Client: The antibody here is an Fv, a heavy and a light variable domain, and it is aimed at the acyl carrier protein from Nostocales, the small protein that carries growing fatty acid chains.
Target sequence: MSNAEQLNIERTVLELLEYFVCEAGQKPQLTDILIDDLKVDGDDFGMDFVLELQRKFQIKIPAKEWNEVFTVQDVVNLVKRFYQ
Starting design, heavy then light: VH: EVQLVESGGGLVQPGGSLRLSCAASEITLSNSYMRWVRQAPGKGLEWVSDIRHKGRTYYADSVKGRFSISRDNSKNTMYLQMSDLRAEDTAVYYCARVPPVFQPGRDVWGQGTTVTVSS VL: DIQMTQSPASLSASVGDRVTISCQASQDSIFILNWYQHKPGRAPKLLIFDADVLLTGVPSRFSGSGSGTHFTLTISSLQPEDIATYYCLQHDDRLVTFGGGTKVEIK

This is the structural model for those sequences.
Amino acid sequence: MSNAEQLNIERTVLELLEYFVCEAGQKPQLTDILIDDLKVDGDDFGMDFVLELQRKFQIKIPAKEWNEVFTVQDVVNLVKRFYQ
Amino acid sequence: EVQLVESGGGLVQPGGSLRLSCAASEITLSNSYMRWVRQAPGKGLEWVSDIRHKGRTYYADSVKGRFSISRDNSKNTMYLQMSDLRAEDTAVYYCARVPPVFQPGRDVWGQGTTVTVSS
Amino acid sequence: DIQMTQSPASLSASVGDRVTISCQASQDSIFILNWYQHKPGRAPKLLIFDADVLLTGVPSRFSGSGSGTHFTLTISSLQPEDIATYYCLQHDDRLVTFGGGTKVEIK
């Protein structure tokens, strides 16, 4: 996987988290913890985020894979595993 | 504890209009991914409409152009505005929260409200 | 649009039997495939999320499998309380489709 592809995955994940999860003015970081720092738990935005992520990269990530995802970096790594 | 309650069903003539409500308690509908599902007498479940986290809406072909889904966050209530009603729209209408992938947990559905379209 | 063909339309089995219900998609574009149980006079109940994830509180005799265009729901030992109609539901990026349903009865 090229450096450009890796940066595109990172940028896209960060943009989608900013759109679906973050409060106005909050910028997500790769080191952020999804539950604690970004407050992902407790509503449906996780499903909408996942559907859009899968659409943008044209991938299918089984729901079970999300059980091991805790940080934004983990999201990026998960996308990398399923991308091509 | 967590509940969705549909209301607004009733008897209506063909070509008429009706608005269904889905009021939530102990769950916040703000930014929630919500769904309408219906079941006509003697038929299976049929998806009707979704409203996504950021308010984007989707409709089954059978209702597109006639039904409109919306959400009022200040009232913690989702709506289905139905227009140009037809006999085939006769059904029990359920509202539901789309389960999140991180915490699919116990799904949340209303008990249903009945719409009858008859002359 | 994706068509979901569910089979059989109905079945009758004895208590303790293994029951298998299938769901076939017309296209390989499904992102989420769920299984629901629906009893008359009640709201539908989610049993299986995304092909094979059993929800908390659902008996372990229920299981799901499949990918792509073919999915199954299995009840390893049918119980009287399992009398219901079962539906698969597919979710792609925009649209949602239920299968036609499988009515399960005890003989």
How does this starting design sit on the target?

Consultant: Residues are numbered sequentially along each chain. Every structure and every binding effect discussed here comes from computation; none has been measured. In the model, both chains close over a patch centred on target M47. Heavy Y33, V98 and V101 and light I32 and F49 all rest against that methionine. Heavy F102 reaches target G46 and W66. Around this greasy centre lie charges: heavy R52 forms a salt bridge with target D48, light D50 with target K60, and light D52 with target K64. At one edge, the side chains of heavy H53 and K54 hydrogen-bond to the backbone of target F20 and Y19.

Client: Light D93 sits against target R55. Is the light D93W variant expected to keep, gain or lose binding?

Consultant: It is predicted to lose binding, so the starting design remains the parent sequence. W93 leaves R55 and lies against target F20 and D48 instead. Heavy H53 loses its hydrogen bond to the F20 backbone, and heavy K54 loses its contact with F20. The large ring probably crowds an edge those heavy residues already use.

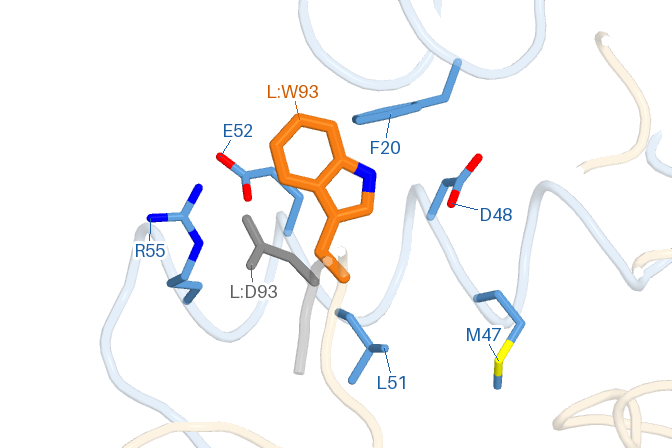
Light D93W, with the old side chain in gray, the new one in orange and target residues, including F20, D48 and R55, in blue. Only one of the repeated predictions is pictured each time, with dashes for its possible hydrogen bonds; the text counts only contacts that most of the models share.

Client: Light H91 only grazes target L51. Is light H91Q an upgrade over the parent sequence for predicted binding?

Consultant: Yes, a predicted upgrade, and H91Q joins the parent sequence. Q91 now makes a firm contact with L51. Glutamine is flexible and uncharged, which may let it settle against the leucine better than histidine does.

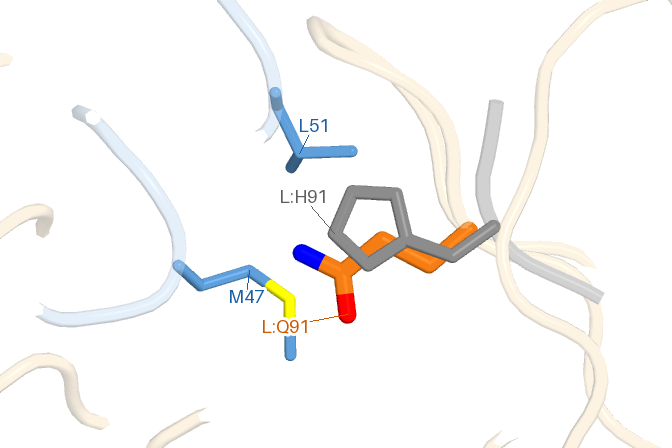
Light H91Q beside target M47 and L51.

Client: Next, heavy R52K+light I32V. Heavy R52 pairs with target D48, while light I32 rests on target M47 and L51. For predicted binding, is this an upgrade or a downgrade?

Consultant: A large predicted downgrade; the parent sequence is unchanged. K52 keeps both the contact and the salt bridge with D48. V32 loses M47 and merely grazes L51 and K60, and a salt bridge between heavy R97 and target D43 also disappears. Valine's smaller side chain probably fills less of the greasy centre, though the two mutations are not separated.

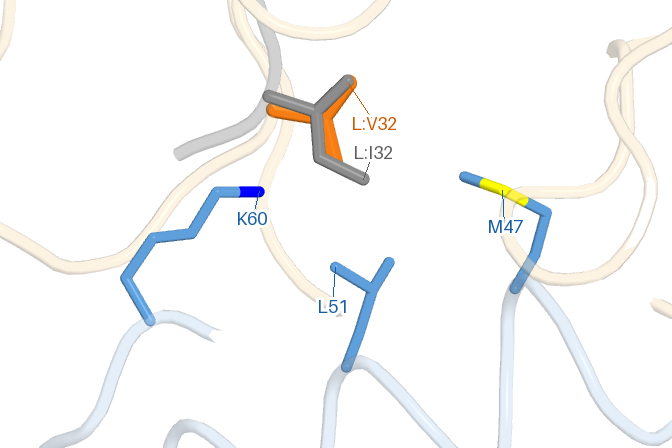
Light I32V, one of the two mutations, near target M47, L51 and K60.

Client: Heavy S32 has no steady contact with the target, and light F31 only skims target K60. Does heavy S32P+light F31L look likely to keep, gain or lose binding?

Consultant: It is predicted to lose a great deal, and the parent sequence stays. Yet L31 looks busier than F31 did: it lies against target L51, and its backbone hydrogen-bonds to K60. P32 comes only loosely near target D44, and heavy H53 loses its contact with F20. The contacts don't explain so large a drop, and either mutation could be responsible.

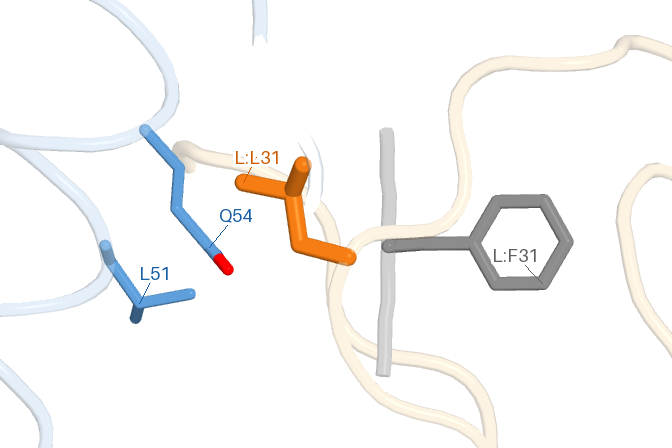
Light F31L, one of the two mutations, near target L51 and Q54.

Client: What about heavy R97K+heavy F102Y+light D92L? R97 pairs with target D43, F102 covers target F45 and W66, and D92 lightly touches L51. Is it an upgrade over the parent sequence?

Consultant: No, a predicted downgrade, so the parent sequence holds. K97 moves its salt bridge to target D44. Y102 keeps F45 and picks up G46 but gives up W66, and L92 touches L51 no more firmly than D92 did. The lost contact with W66, a large aromatic, may contribute, but three mutations arrive together.

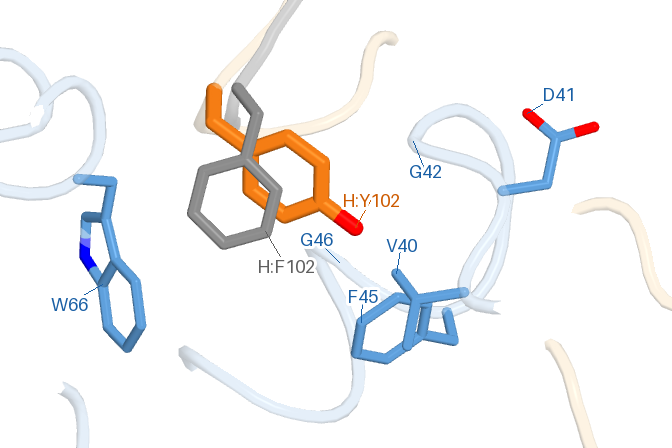
Heavy F102Y, one of the three mutations, near target F45, G46 and W66.

Client: Consider heavy Y33S+light I32M+light Q91H. Y33 covers target M47, I32 touches M47 and L51, and Q91 rests on L51. An upgrade or a downgrade for predicted binding?

Consultant: A downgrade, by prediction; the parent sequence is kept. S33 swaps its contact with M47 for hydrogen bonds to target D43, through its backbone, and D44. M32 keeps only L51, and H91 shifts to M47. Heavy H53 loses all its contacts with F20 and D48. Serine is too small and polar to replace the tyrosine's cover, which may be part of the cost, though the mutations cannot be told apart.

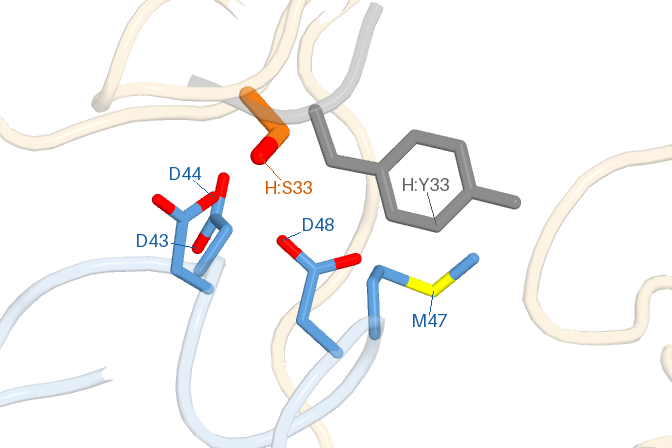
Heavy Y33S, one of the three mutations, near target D43, D44, M47 and D48.

Client: Light I30 lies along target Q54, Q58, I59 and K60. Is light I30T expected to keep, gain or lose binding?

Consultant: It is expected to lose binding, and the parent sequence stands. T30 gains a backbone hydrogen bond to Q54 but touches only Q54 and I59. Since this is a single mutation, the loss belongs to it: threonine is smaller and more polar, and probably covers this stretch less well.

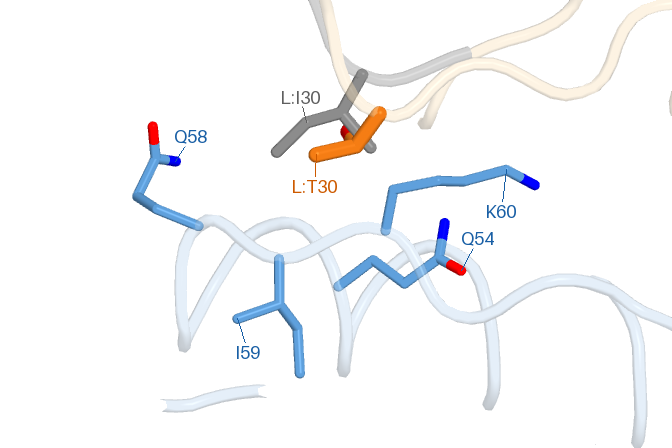
Light I30T near target Q54, Q58, I59 and K60.

Client: Now heavy H53W+heavy R97G+light F31L. H53 touches F20 and hydrogen-bonds to its backbone, with its own backbone bonded to D48; R97 pairs with D43; F31 grazes K60. Is this an upgrade over the parent sequence?

Consultant: No, a large predicted downgrade, and the parent sequence remains. The model finds no dependable placement for this variant, so its new contacts can't be read. Glycine has no side chain and cannot form the R97 salt bridge, while tryptophan is much bulkier than histidine. Either could matter, but nothing here isolates them.

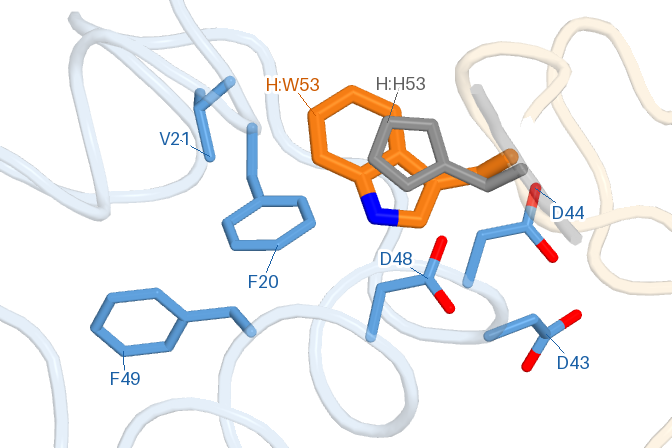
Heavy H53W, one of the three mutations, with target F20, D43, D44 and D48 among the residues nearby.

Client: Heavy R97H+light F31S changes the same salt bridge to D43 and the same light touch on K60. Upgrade or downgrade, by prediction?

Consultant: A downgrade; the parent sequence is unchanged. H97 still touches D43 but without the salt bridge, and S31 makes a backbone hydrogen bond to K60. Histidine is usually only weakly charged, so a poorer match to the aspartate is a plausible reason, if not a proven one with two mutations present.

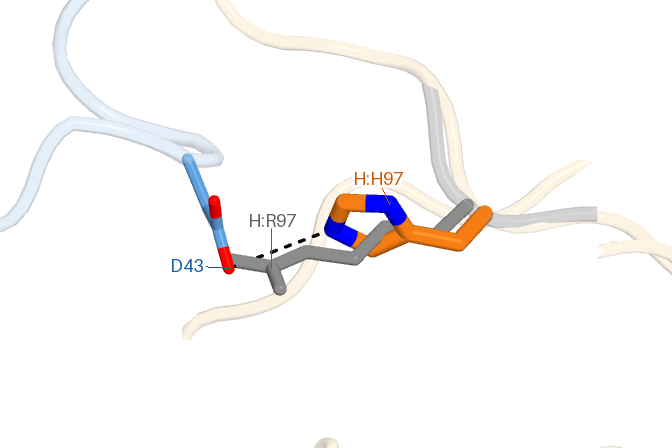
Heavy R97H, one of the two mutations, near target D43.

Client: Heavy D107 and light L55 have no steady target contact, while light Q91 rests on L51. Does heavy D107E+light L55A+light Q91H keep, gain or lose predicted binding?

Consultant: It loses heavily in the prediction, and the parent sequence stays. E107 and A55 still touch nothing steadily, and H91 keeps L51. Light F31 gains contacts with L51 and Q54, but heavy H53 loses its hold on F20 and light I30 its contact with Q54. The direct contacts of the changed residues don't explain the size of the drop.

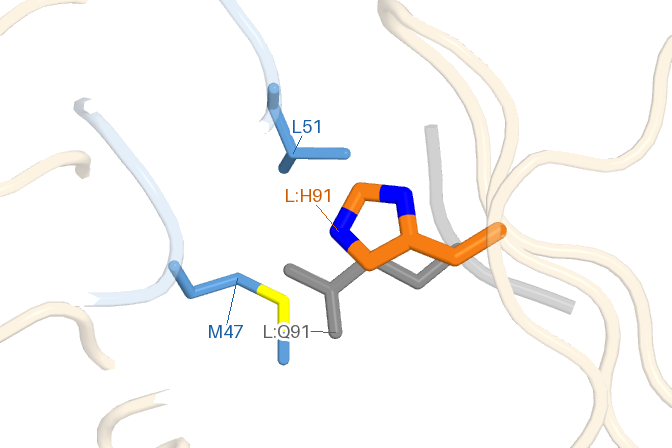
Light Q91H, one of the three mutations, near target M47 and L51.

Client: Light F31G on its own takes away the side chain that skims K60. Is it an upgrade over the parent sequence?

Consultant: Neither; a sideways move by prediction, so the parent sequence is retained. G31 makes a backbone hydrogen bond to K60, and light I30 gains one to Q54, while heavy H53 loses its contact with F20. The phenylalanine side chain apparently contributes little here.

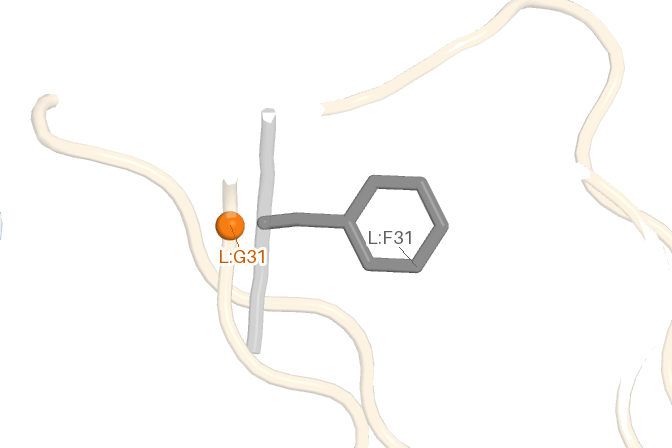
Light F31G, where no target residue lies close enough to be drawn.

Client: Heavy F102 covers F45 and W66, and light V53 lightly touches K64. For predicted binding, is heavy F102W+light V53I an upgrade or a downgrade?

Consultant: An upgrade, by prediction, and both mutations enter the parent sequence. W102 covers F45, G46 and W66, while I53 rests on A63 and K64. Light I32 loses its contact with L51. Both new side chains are larger and greasy, which probably buries more of the target, but the share owed to each is unknown.

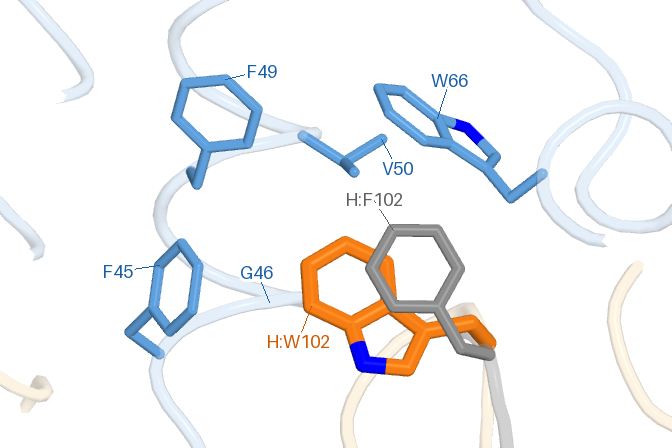
Heavy F102W, one of the two mutations, near target F45, G46 and W66.

Client: Then heavy Q103D+light D93H+light R94E. Q103 and R94 have no steady contact. D93 touches L51 and R55 and has a salt bridge with R55, but also sits near the like charge of target E52. Is binding likely to be kept, gained or lost?

Consultant: Likely gained, according to the prediction, and all three mutations join the parent sequence. H93 still touches L51 and R55, without the salt bridge. D103 and E94 make no steady contact. Heavy R56 gains a hydrogen bond to target Y19, and light I32 regains L51. Easing the repulsion from E52 may help, but the gain can't be assigned to any one mutation.

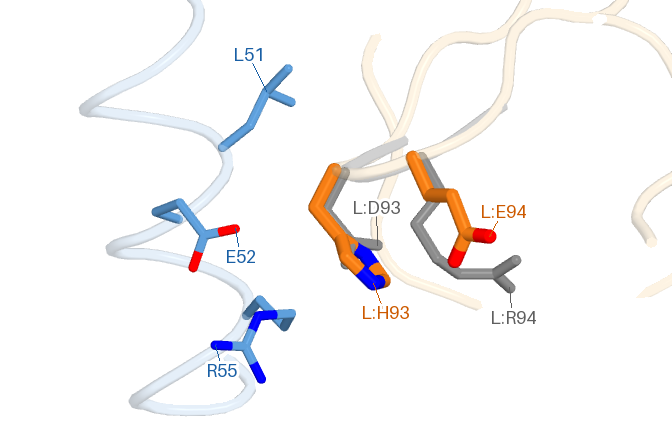
Light D93H and R94E, two of the three mutations, near target L51, E52 and R55.

Client: Heavy L29 has no steady target contact. Is heavy L29I an upgrade over the parent sequence?

Consultant: No, a sideways move in the prediction; the parent sequence stays. I29 also makes no steady contact, though heavy R97 now rests against D43. Leucine and isoleucine are alike in size and greasiness, so little change is unsurprising.

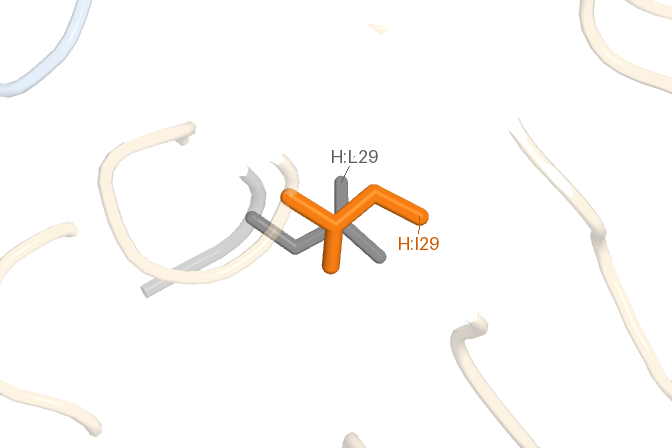
Heavy L29I, where no target residue lies close enough to be drawn.

Client: Light F49, a framework residue, rests on target M47 and A63. Is light F49M an upgrade or a downgrade for predicted binding?

Consultant: A large downgrade, by prediction, and the parent sequence holds. The model gives no trustworthy placement for M49, so the contacts can't show why. As a single mutation, though, it points to the aromatic ring as important: methionine is greasy too, but lacks one.

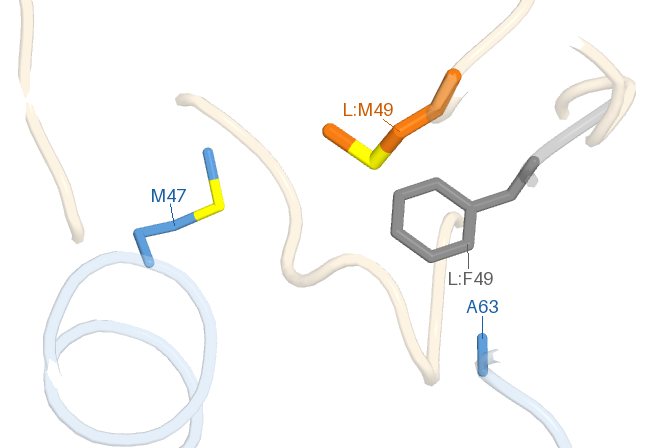
Light F49M near target M47 and A63.

Client: Heavy P99 grazes M47. Light D50 pairs with K60, hydrogen-bonds to the A63 backbone and rests on A63. Does heavy P99T+light D50G keep, gain or lose binding?

Consultant: A large loss is predicted, and the parent sequence is unchanged. T99 touches M47 as lightly as P99 did. G50 only skims A63, and both the salt bridge and the hydrogen bond are gone. Light D28 forms a new salt bridge with K60, but evidently that doesn't make up the difference. Losing the acid at 50 is the likelier reason, though P99T isn't ruled out.

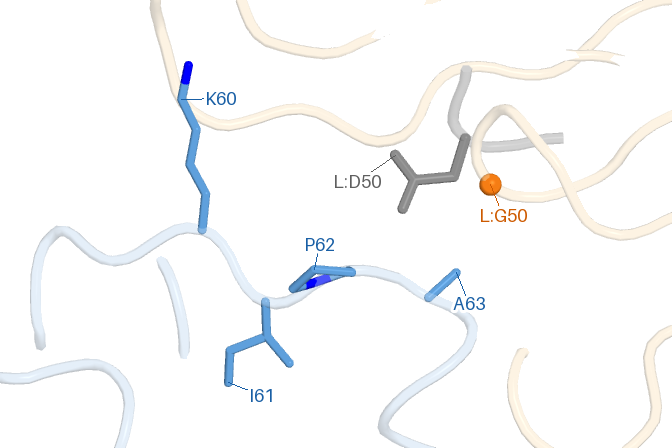
Light D50G, one of the two mutations, near target K60 and A63.

Client: Heavy K54 rests on Y19 and hydrogen-bonds to its backbone. Is heavy K54H an upgrade over the parent sequence?

Consultant: Neither better nor worse, by prediction, so the parent sequence stays. H54 keeps the hydrogen bond and the contact with Y19, and adds F20. Both side chains are polar and can hydrogen-bond, which may be why they are interchangeable here.

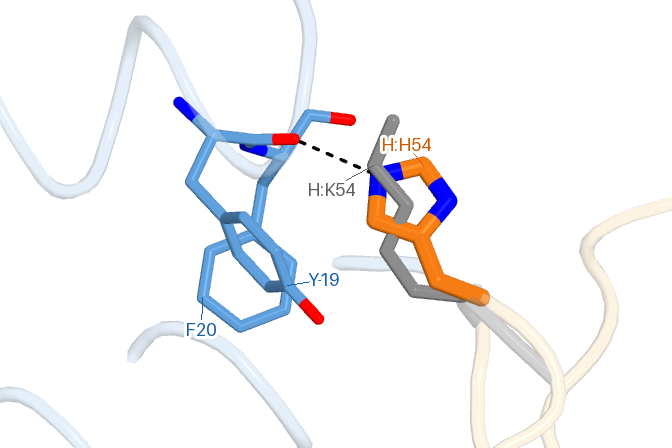
Heavy K54H near target Y19 and F20.

Client: Heavy G105 and D107 have no steady contact, and light D92 grazes L51. For heavy G105E+heavy D107E+light D92S, is an upgrade or a downgrade predicted?

Consultant: Neither; the prediction is a sideways move, and the parent sequence is kept. E105 and E107 still lack steady contacts, and S92 grazes L51 as before. The heavy R56 hydrogen bond to Y19 and the light I32 contact with L51 drop out, without a clear predicted cost.

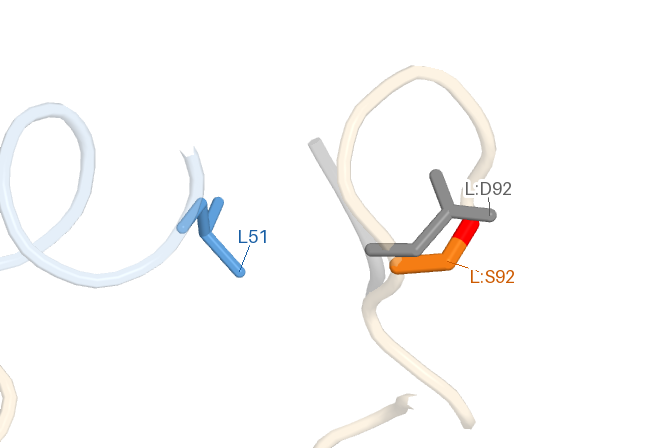
Light D92S, one of the three mutations, near target L51.

Client: Which sequence stands as the best?

Consultant: The parent sequence carrying heavy F102W+Q103D and light V53I+H91Q+D93H+R94E. It is predicted to bind far better than the starting design, and its modelled interface is confident.
Final design, heavy then light: VH: EVQLVESGGGLVQPGGSLRLSCAASEITLSNSYMRWVRQAPGKGLEWVSDIRHKGRTYYADSVKGRFSISRDNSKNTMYLQMSDLRAEDTAVYYCARVPPVWDPGRDVWGQGTTVTVSS VL: DIQMTQSPASLSASVGDRVTISCQASQDSIFILNWYQHKPGRAPKLLIFDADILLTGVPSRFSGSGSGTHFTLTISSLQPEDIATYYCLQQDHELVTFGGGTKVEIK

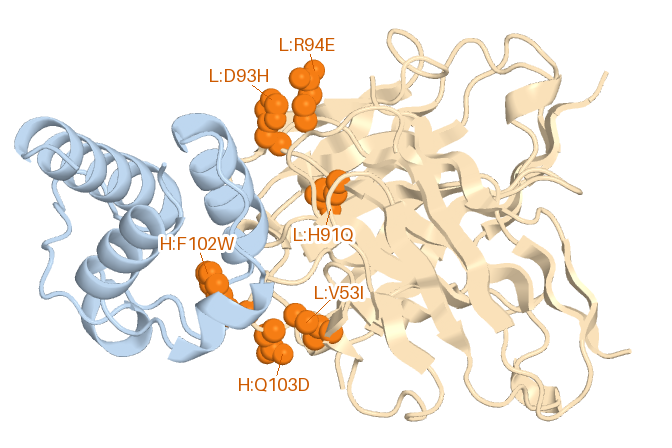
The whole final complex, with the target in pale blue, the binder in pale orange and the side chains that differ from the start as orange spheres.

Client: What does this target want from a binder?

Consultant: The predictions favor a greasy, well-filled centre over target M47, L51, A63 and W66. Light F49 is the clearest case: keep the aromatic ring. Light I30 should stay greasy, since threonine alone costs binding. Light I32 and heavy Y33 also look worth keeping, though their replacements were only tried alongside other mutations. At heavy 102, a large aromatic that holds W66 is favored, with tryptophan in the best design.

Around that centre, charge should be matched. An acid at light 50 suits K60, and a base at heavy 52 suits D48. Arginine at heavy 97 faces D43 and is the safer choice, but its role is never isolated. At the Y19 and F20 edge, heavy 54 accepts lysine or histidine, and heavy H53 is best left alone until tested singly.

On the light chain, glutamine at 91 is favored against L51. At 93, avoid tryptophan; histidine appears in the best design, but its own contribution is unproven. Light 31 tolerates glycine, so its side chain seems dispensable. Above all, the predictions warn against shrinking greasy contacts, removing paired charges or forcing bulk into the edge, and a new contact alone doesn't promise better binding.